The target is large ribosomal subunit protein uL24.

Target sequence: MASRIKKGDQVIVIAGKDKGKQGEIIRIDGHRVVVSNVNIVKRHTKPNPQRGISGGLIDREAPIHVSNIQILNPMTGKGDRVGFKILDDGCKLRIFRSTGEVIGA

Starting minibinder: GLPPEERVKTLIVDVLDEIGDELPDEVEKMIRENMTDVVEKYADEVADYVNSGEPVKAVELVLRKIGIKDEASIRMVLAAARAIEARR

This is the structural model for those sequences.
């Protein structure tokens, strides 16, 4: 599963309260992902002056399940599936299934 | 560990990642686009199946509540789900 999507991928939310939002994958943790500007929650954060953290209620992206997202195809503006193209040396490139273009090029 | 809803969603995603290319495109699209809403709508029934040790039956419930009519596709998804569960 995680091999299909990677940190830095642009995605669109296809289900849940944030359906329709687009963002970048900040972190992947198993079958959960954190997407920029998606699933914003307020968290009490303890002050930590040594790290420059003043504390209080801070907006943070909370994880969502990978079933809620699809990779965003910039050519179509729509969610898409990840496919693979095998190069002559056996290496795999991720591609957009709808257009065949390489993801991240 | 995982909540029953999340276990079922995770199982379905794993099935689609393994065999989605073998399913009709329309069937895979219906599953991916509707599974979260259906799992939430039928959360009690999903939890009952998962908690009784029958997560593959929860997958079948979800597929049928989504409206998948293609029995061959349902059989493929369920067979893959059983195989994934057997590896755990």
């Amino acid at each position: 599963m995680a091999s299909r999507i990677k940190k830095g991928d642009q995605v669109i939310v296809i289900a849940g309260k944030d359906k329709g939002k687009q963002g970048e994958i900040i972190r992947i943790d198993g079958h959960r992902v954190v997407v920029s500007n998606v699933n914003i929650v307020k968290r009490h954060t303890k002050p930590n002056p040594q790290r420059g953290i003043s504390g209080g209620l801070i907006d943070r992206e909370a994880p969502i399940h990978v079933s809620n997202i699809q990779i965003l195809n910039p050519m179509t503006g729509k969610g898409d599936r990840v496919g693979f193209k095998i190069l002559d040396d056996g290496c795999k490139l991720r591609i957009f299934r709808s257009t065949g273009e390489v993801i991240g090029a | 560990g995982l909540p029953p809803e999340e276990r079922v969603k995770t199982l379905i995603v794993d099935v689609l990642d393994e065999i989605g290319d073998e399913l009709p495109d329309e069937v895979e699209k219906m599953i991916r686009e509707n599974m979260t809403d259906v799992v939430e709508k039928y959360a009690d029934e999903v939890a009952d199946y998962v908690n009784s040790g029958e997560p593959v039956k929860a997958v079948e419930l979800v597929l049928r509540k989504i409206g998948i009519k293609d029995e061959a596709s349902i059989r493929m998804v369920l067979a893959a789900a059983r195989a994934i569960e057997a590896r755990r």

Nothing here rests on a binding measurement: structures and outcomes alike are predictions.

The first step, R32D in the binder's second helix, is predicted to be harmful. Binder Arg32 only grazes target Ile14, Ser67 and Arg81, whereas the aspartate forms a salt bridge with Arg81. Nearby, binder Val13 trades target Ser67 for His31, and binder Asp17 gains a hydrogen bond to the backbone of target Ala2. The new charge pair looks attractive, so the contacts do not readily explain the decline. The starting design remains the running best.

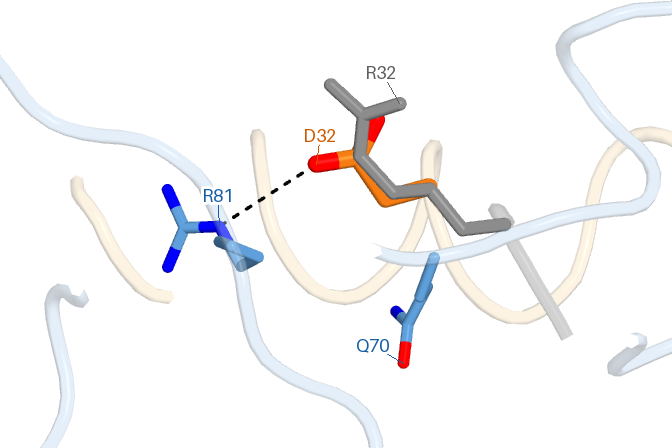
R32D beside target Gln70 and Arg81, with the old side chain in gray, the new one in orange and target residues in blue. Here and below, any dashes link polar atoms that lie close in one sampled model; the description keeps to bonds found in a majority of the models.

M35S, a turn further along, is predicted to be strongly deleterious. Binder Met35 rests against target Ser67, and with serine in its place the binder cannot be reliably positioned on the target. Serine is probably too short to supply that packing.

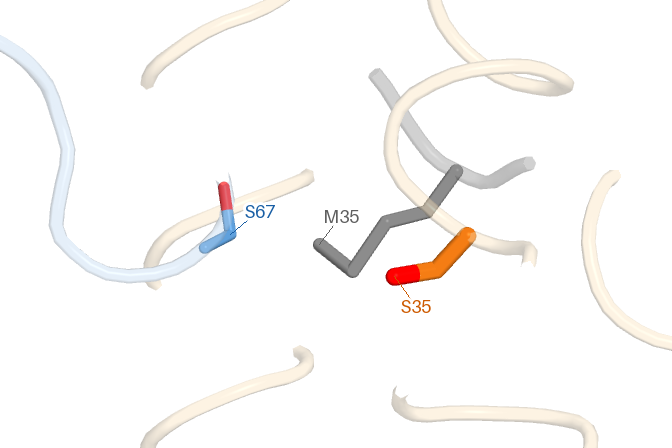
M35S next to target Ser67.

In the first helix, K9Y is predicted to be very harmful. Binder Lys9 lies against target His65, but the tyrosine variant has no dependable binding geometry. A rigid ring may not fit where the slender, flexible lysine does.

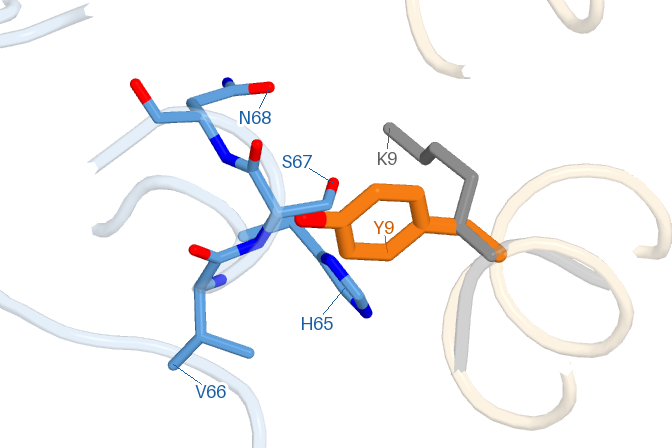
K9Y laid onto the earlier design's pose, with target His65, Val66, Ser67 and Asn68.

Next comes T36H in the second helix, which is predicted to be highly deleterious. Binder Thr36 does two jobs, touching target Ala15 and hydrogen bonding to Ser67 and Asn68. With histidine, the modelled complex becomes uncertain. Threonine offers a methyl and a hydroxyl in little space, a combination that the larger imidazole presumably cannot imitate.

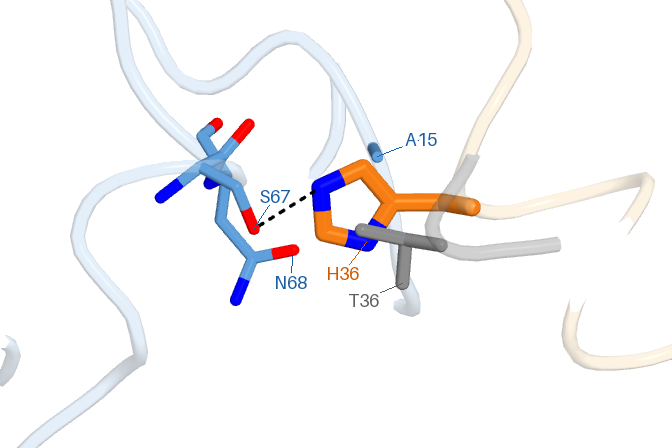
T36H among target Ala15, Ser67 and Asn68.

D14E is predicted to be neutral. On the binder's first helix, Asp14 hydrogen bonds to target His31, while the longer glutamate leans against that residue instead. One contact seems to make up for the other, and the running best keeps Asp14.

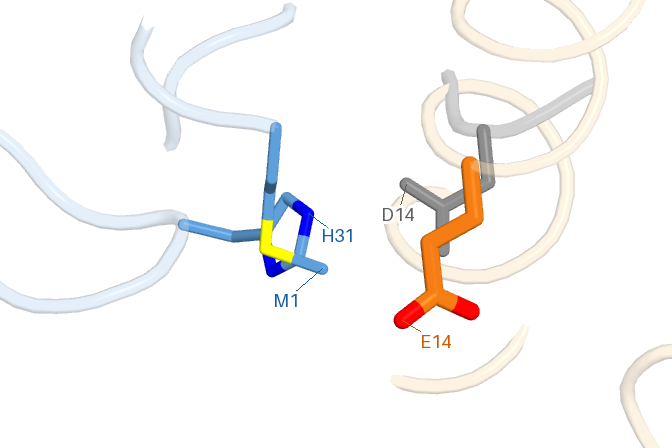
D14E with target Met1 and His31.

Back at binder position 9, K9I is predicted to be severely harmful. The lysine's contact with target His65 gives way to a complex too uncertain to interpret. Since both tyrosine and isoleucine fare badly, hydrophobic bulk appears to be no replacement for lysine's flexibility or charge.

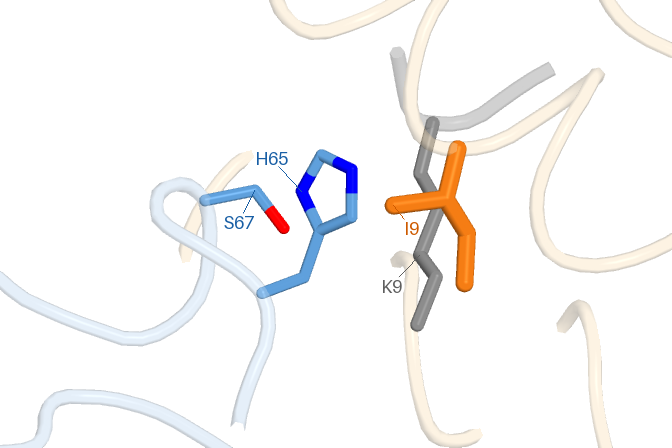
K9I near target His65 and Ser67.

The substitution R32Q is predicted to be beneficial. Where binder Arg32 merely brushes the target, glutamine settles against target Met1 and Gln70. The first helix adjusts too: binder Val13 picks up target Ala2 and His31 while leaving Ser67, and binder Asp17 exchanges its salt bridge with target Arg4 for a hydrogen bond to the Met1 backbone. A neutral amide may suit this spot better than either arginine or aspartate because it can sit against methionine without burying a charge. This variant becomes the running best.

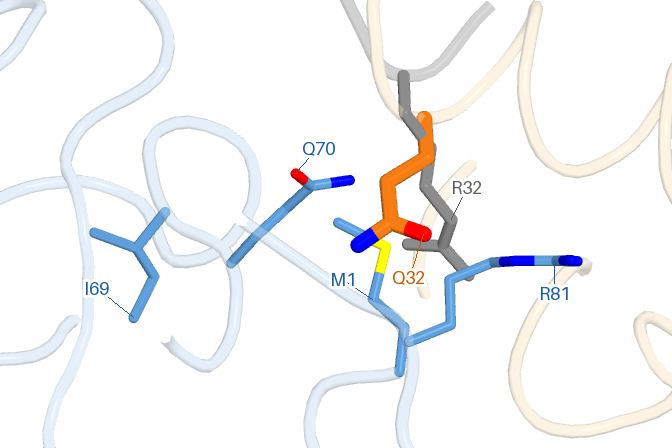
R32Q with target Met1, Ile69, Gln70 and Arg81.

On that background, T10S in the first helix is predicted to be harmless. Like binder Thr10, serine touches target His31 and hydrogen bonds to His65, suggesting that the methyl group is dispensable. Elsewhere, binder Glu28 gains a salt bridge to target Arg4, and binder Lys29 and Gln32 meet target Arg81, with Gln32 leaving target Gln70. These shifts bring no net advantage, so the substitution is not kept.

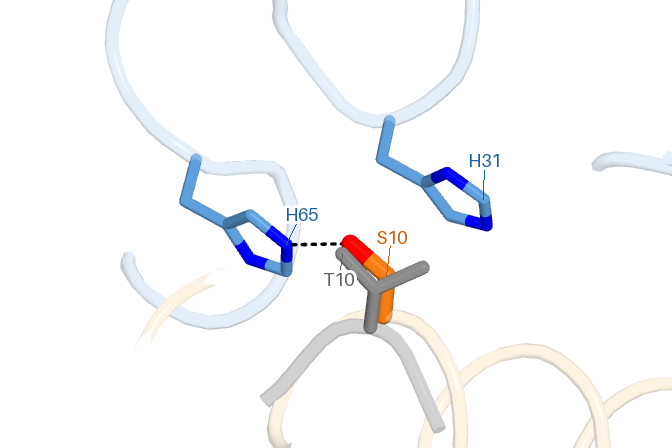
T10S beside target His31 and His65.

D17L is predicted to be deleterious. From the first helix, binder Asp17 hydrogen bonds to the backbone of target Met1, Ala2 and Ser3 and also nestles against Met1. Leucine makes only glancing contact with target Met1, Ser3 and Arg4, and binder Val13 loses target Ala2. The likely cost is the hydrogen bonding, which a hydrocarbon side chain cannot offer to an exposed backbone.

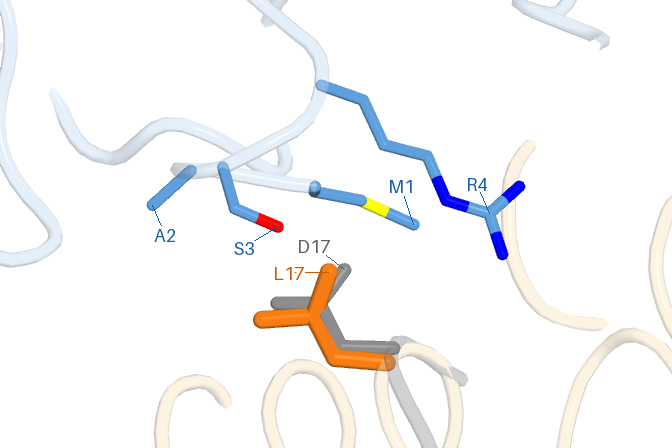
D17L with target Met1, Ala2, Ser3 and Arg4.

The following step, T10L, is predicted to be very harmful. No trustworthy placement of the binder emerges. Threonine and serine both hydrogen bond to target His65 from this position, whereas leucine cannot, and its bulk may also crowd target His31.

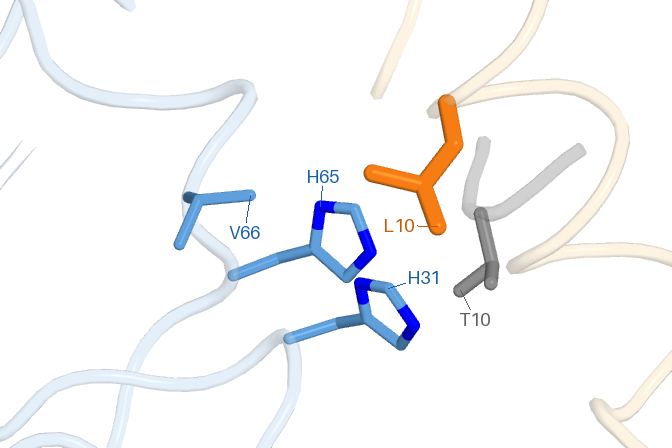
T10L near target His31, His65 and Val66.

V13L, also in the first helix, is predicted to be strongly deleterious. Binder Val13 is surrounded by target Met1, Ala2, His31 and Val66, and the leucine variant finds no convincing bound arrangement. Both side chains are hydrophobic, so the result points to shape: the site may be too snug for an extra carbon and different branching.

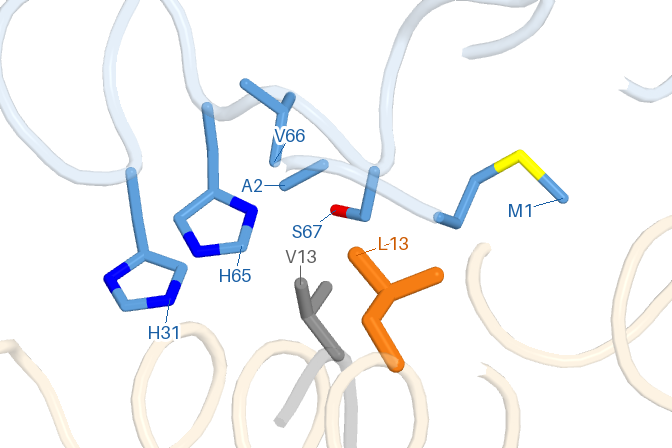
V13L among target Met1, Ala2, His31, His65, Val66 and Ser67.

At binder position 10 again, T10D is predicted to be helpful. Aspartate preserves threonine's contact with target His31 and its hydrogen bond to His65, and adds a salt bridge to the target's Arg32. Other new contacts join binder Asp14 to target His31, binder Asp17 to target Ser3, and binder Glu28 to target Arg4. Meanwhile, binder Glu6 leaves target His65 and binder Gln32 leaves target Gln70. Taken with serine and leucine, this suggests that the position needs a small hydrogen-bonding side chain, with negative charge as a bonus. The running best is now T10D/R32Q.

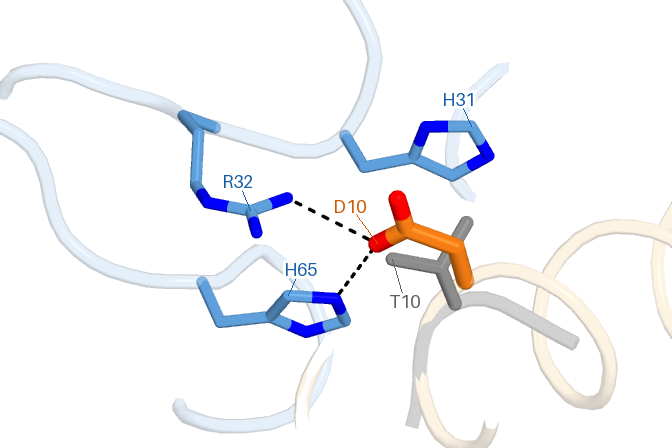
T10D with target His31, Arg32 and His65.

E45I is predicted to be neutral. This position lies further along the binder's second helix, where neither glutamate nor isoleucine keeps any consistent contact with the target. That probably explains why so large a chemical change matters so little. Glu45 stays.

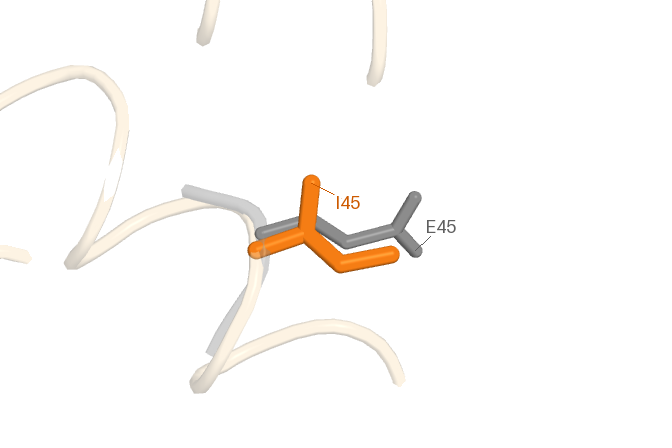
E45I, with no target residue near enough to draw.

Returning to the first helix, L16F is predicted to be harmful. Binder Leu16 sits against target Met1, as does the phenylalanine, but binder Gln32 loses its contact with target Arg81. The larger ring might disturb the packing around Met1, although the contacts offer only a partial explanation.

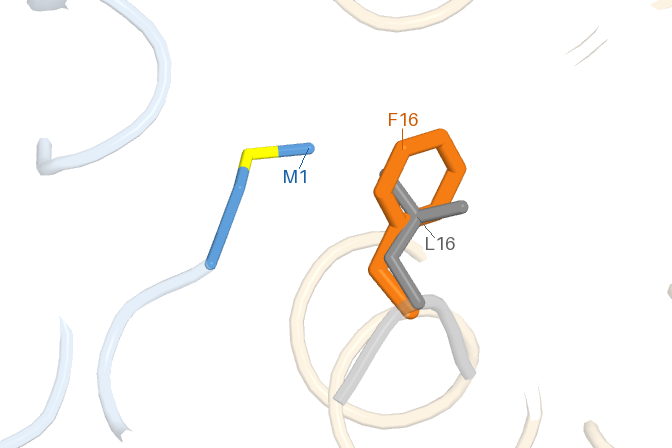
L16F next to target Met1.

Shortening an acid in the second helix with E28D is predicted to be beneficial. Binder Glu28 forms salt bridges with target Arg4 and Arg81, while aspartate pairs with Arg81 alone. The contacts by themselves do not account for the gain. One possibility is that a shorter side chain gives up less freedom of motion when it engages the arginine. The substitution is carried forward, making T10D/E28D/R32Q the running best.

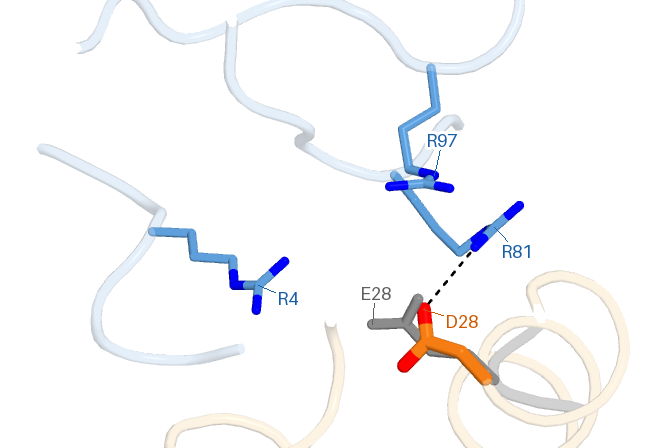
E28D with target Arg4, Arg81 and Arg97.

Q32D is predicted to be highly deleterious. Aspartate retains binder Gln32's contacts with target Met1 and Arg81 and even adds a hydrogen bond to Gln70, but binder Leu16 parts from target Met1. As with R32D, an aspartate here gains a polar contact and still leaves the design worse off. A carboxylate close to Met1 may be costly to strip of water, or may unsettle the neighbouring packing.

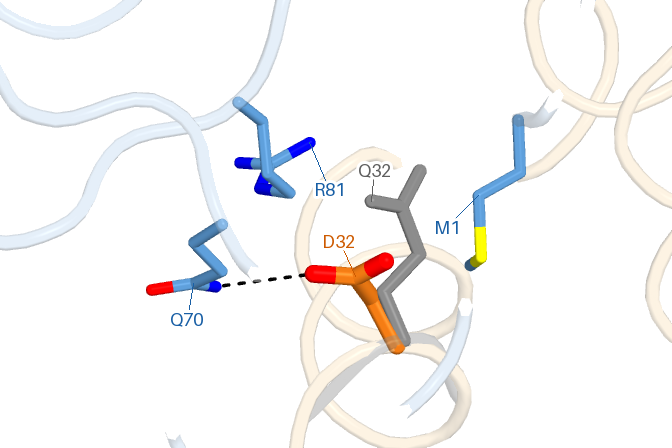
Q32D beside target Met1, Gln70 and Arg81.

M35K is predicted to be severely harmful. In the running best, binder Met35 touches target Met1 and Ser67, and lysine keeps only Ser67. Binder Leu16 also loses target Met1, gaining a backbone hydrogen bond with target Arg4, and binder Thr36 loses a hydrogen bond to target Ser67. With serine also faring badly, the position seems to need both length and nonpolar character.

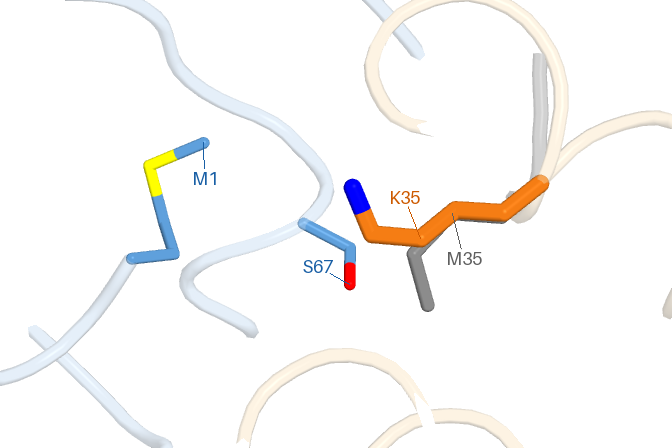
M35K near target Met1 and Ser67.

The best design overall is T10D/E28D/R32Q, which is predicted to be a large improvement on the start and has a confidently modelled interface.

Final sequence: GLPPEERVKDLIVDVLDEIGDELPDEVDKMIQENMTDVVEKYADEVADYVNSGEPVKAVELVLRKIGIKDEASIRMVLAAARAIEARR

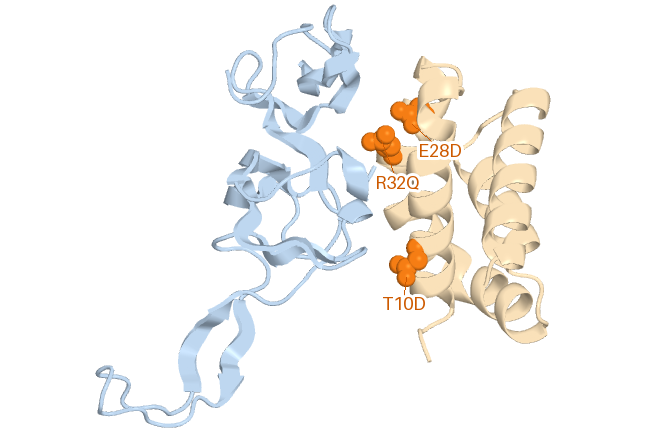
The final complex, with the target in pale blue, the binder in pale orange and the T10D/E28D/R32Q side chains as orange spheres.

Against uL24, the predictions favor two helices that combine close packing with well-placed acids. On the binder's first helix, they favor a flexible Lys9 against target His65, a compact Val13 among target Met1, His31 and Val66, and Asp17 to hydrogen bond with the target's N-terminal backbone. Binder position 10 does well with a small polar residue, and best with an aspartate that reaches target Arg32, while position 14 accepts either acid.

Around target Met1, the preferred binder side chains are uncharged: Leu16, Gln32 and Met35. Beside them, binder Thr36 supplies a small hydroxyl-bearing group at target Ala15 and Ser67. Acids meet the target's arginines, with aspartate preferred to glutamate at binder position 28, opposite target Arg81. The final model also pairs binder Glu6 with target Arg32, binder Asp21 with target Arg4, and binder Asp25 with target Arg81 and Arg97, though no step tests these positions.

The binder changes that the predictions disfavor are larger side chains at 13, 16 and 36, hydrophobic replacements at 9, 10 and 17, a charge at 32, and a short or charged residue at 35. An added salt bridge or hydrogen bond is not enough by itself, as aspartate is favored at 10 and 28 but disfavored at 32.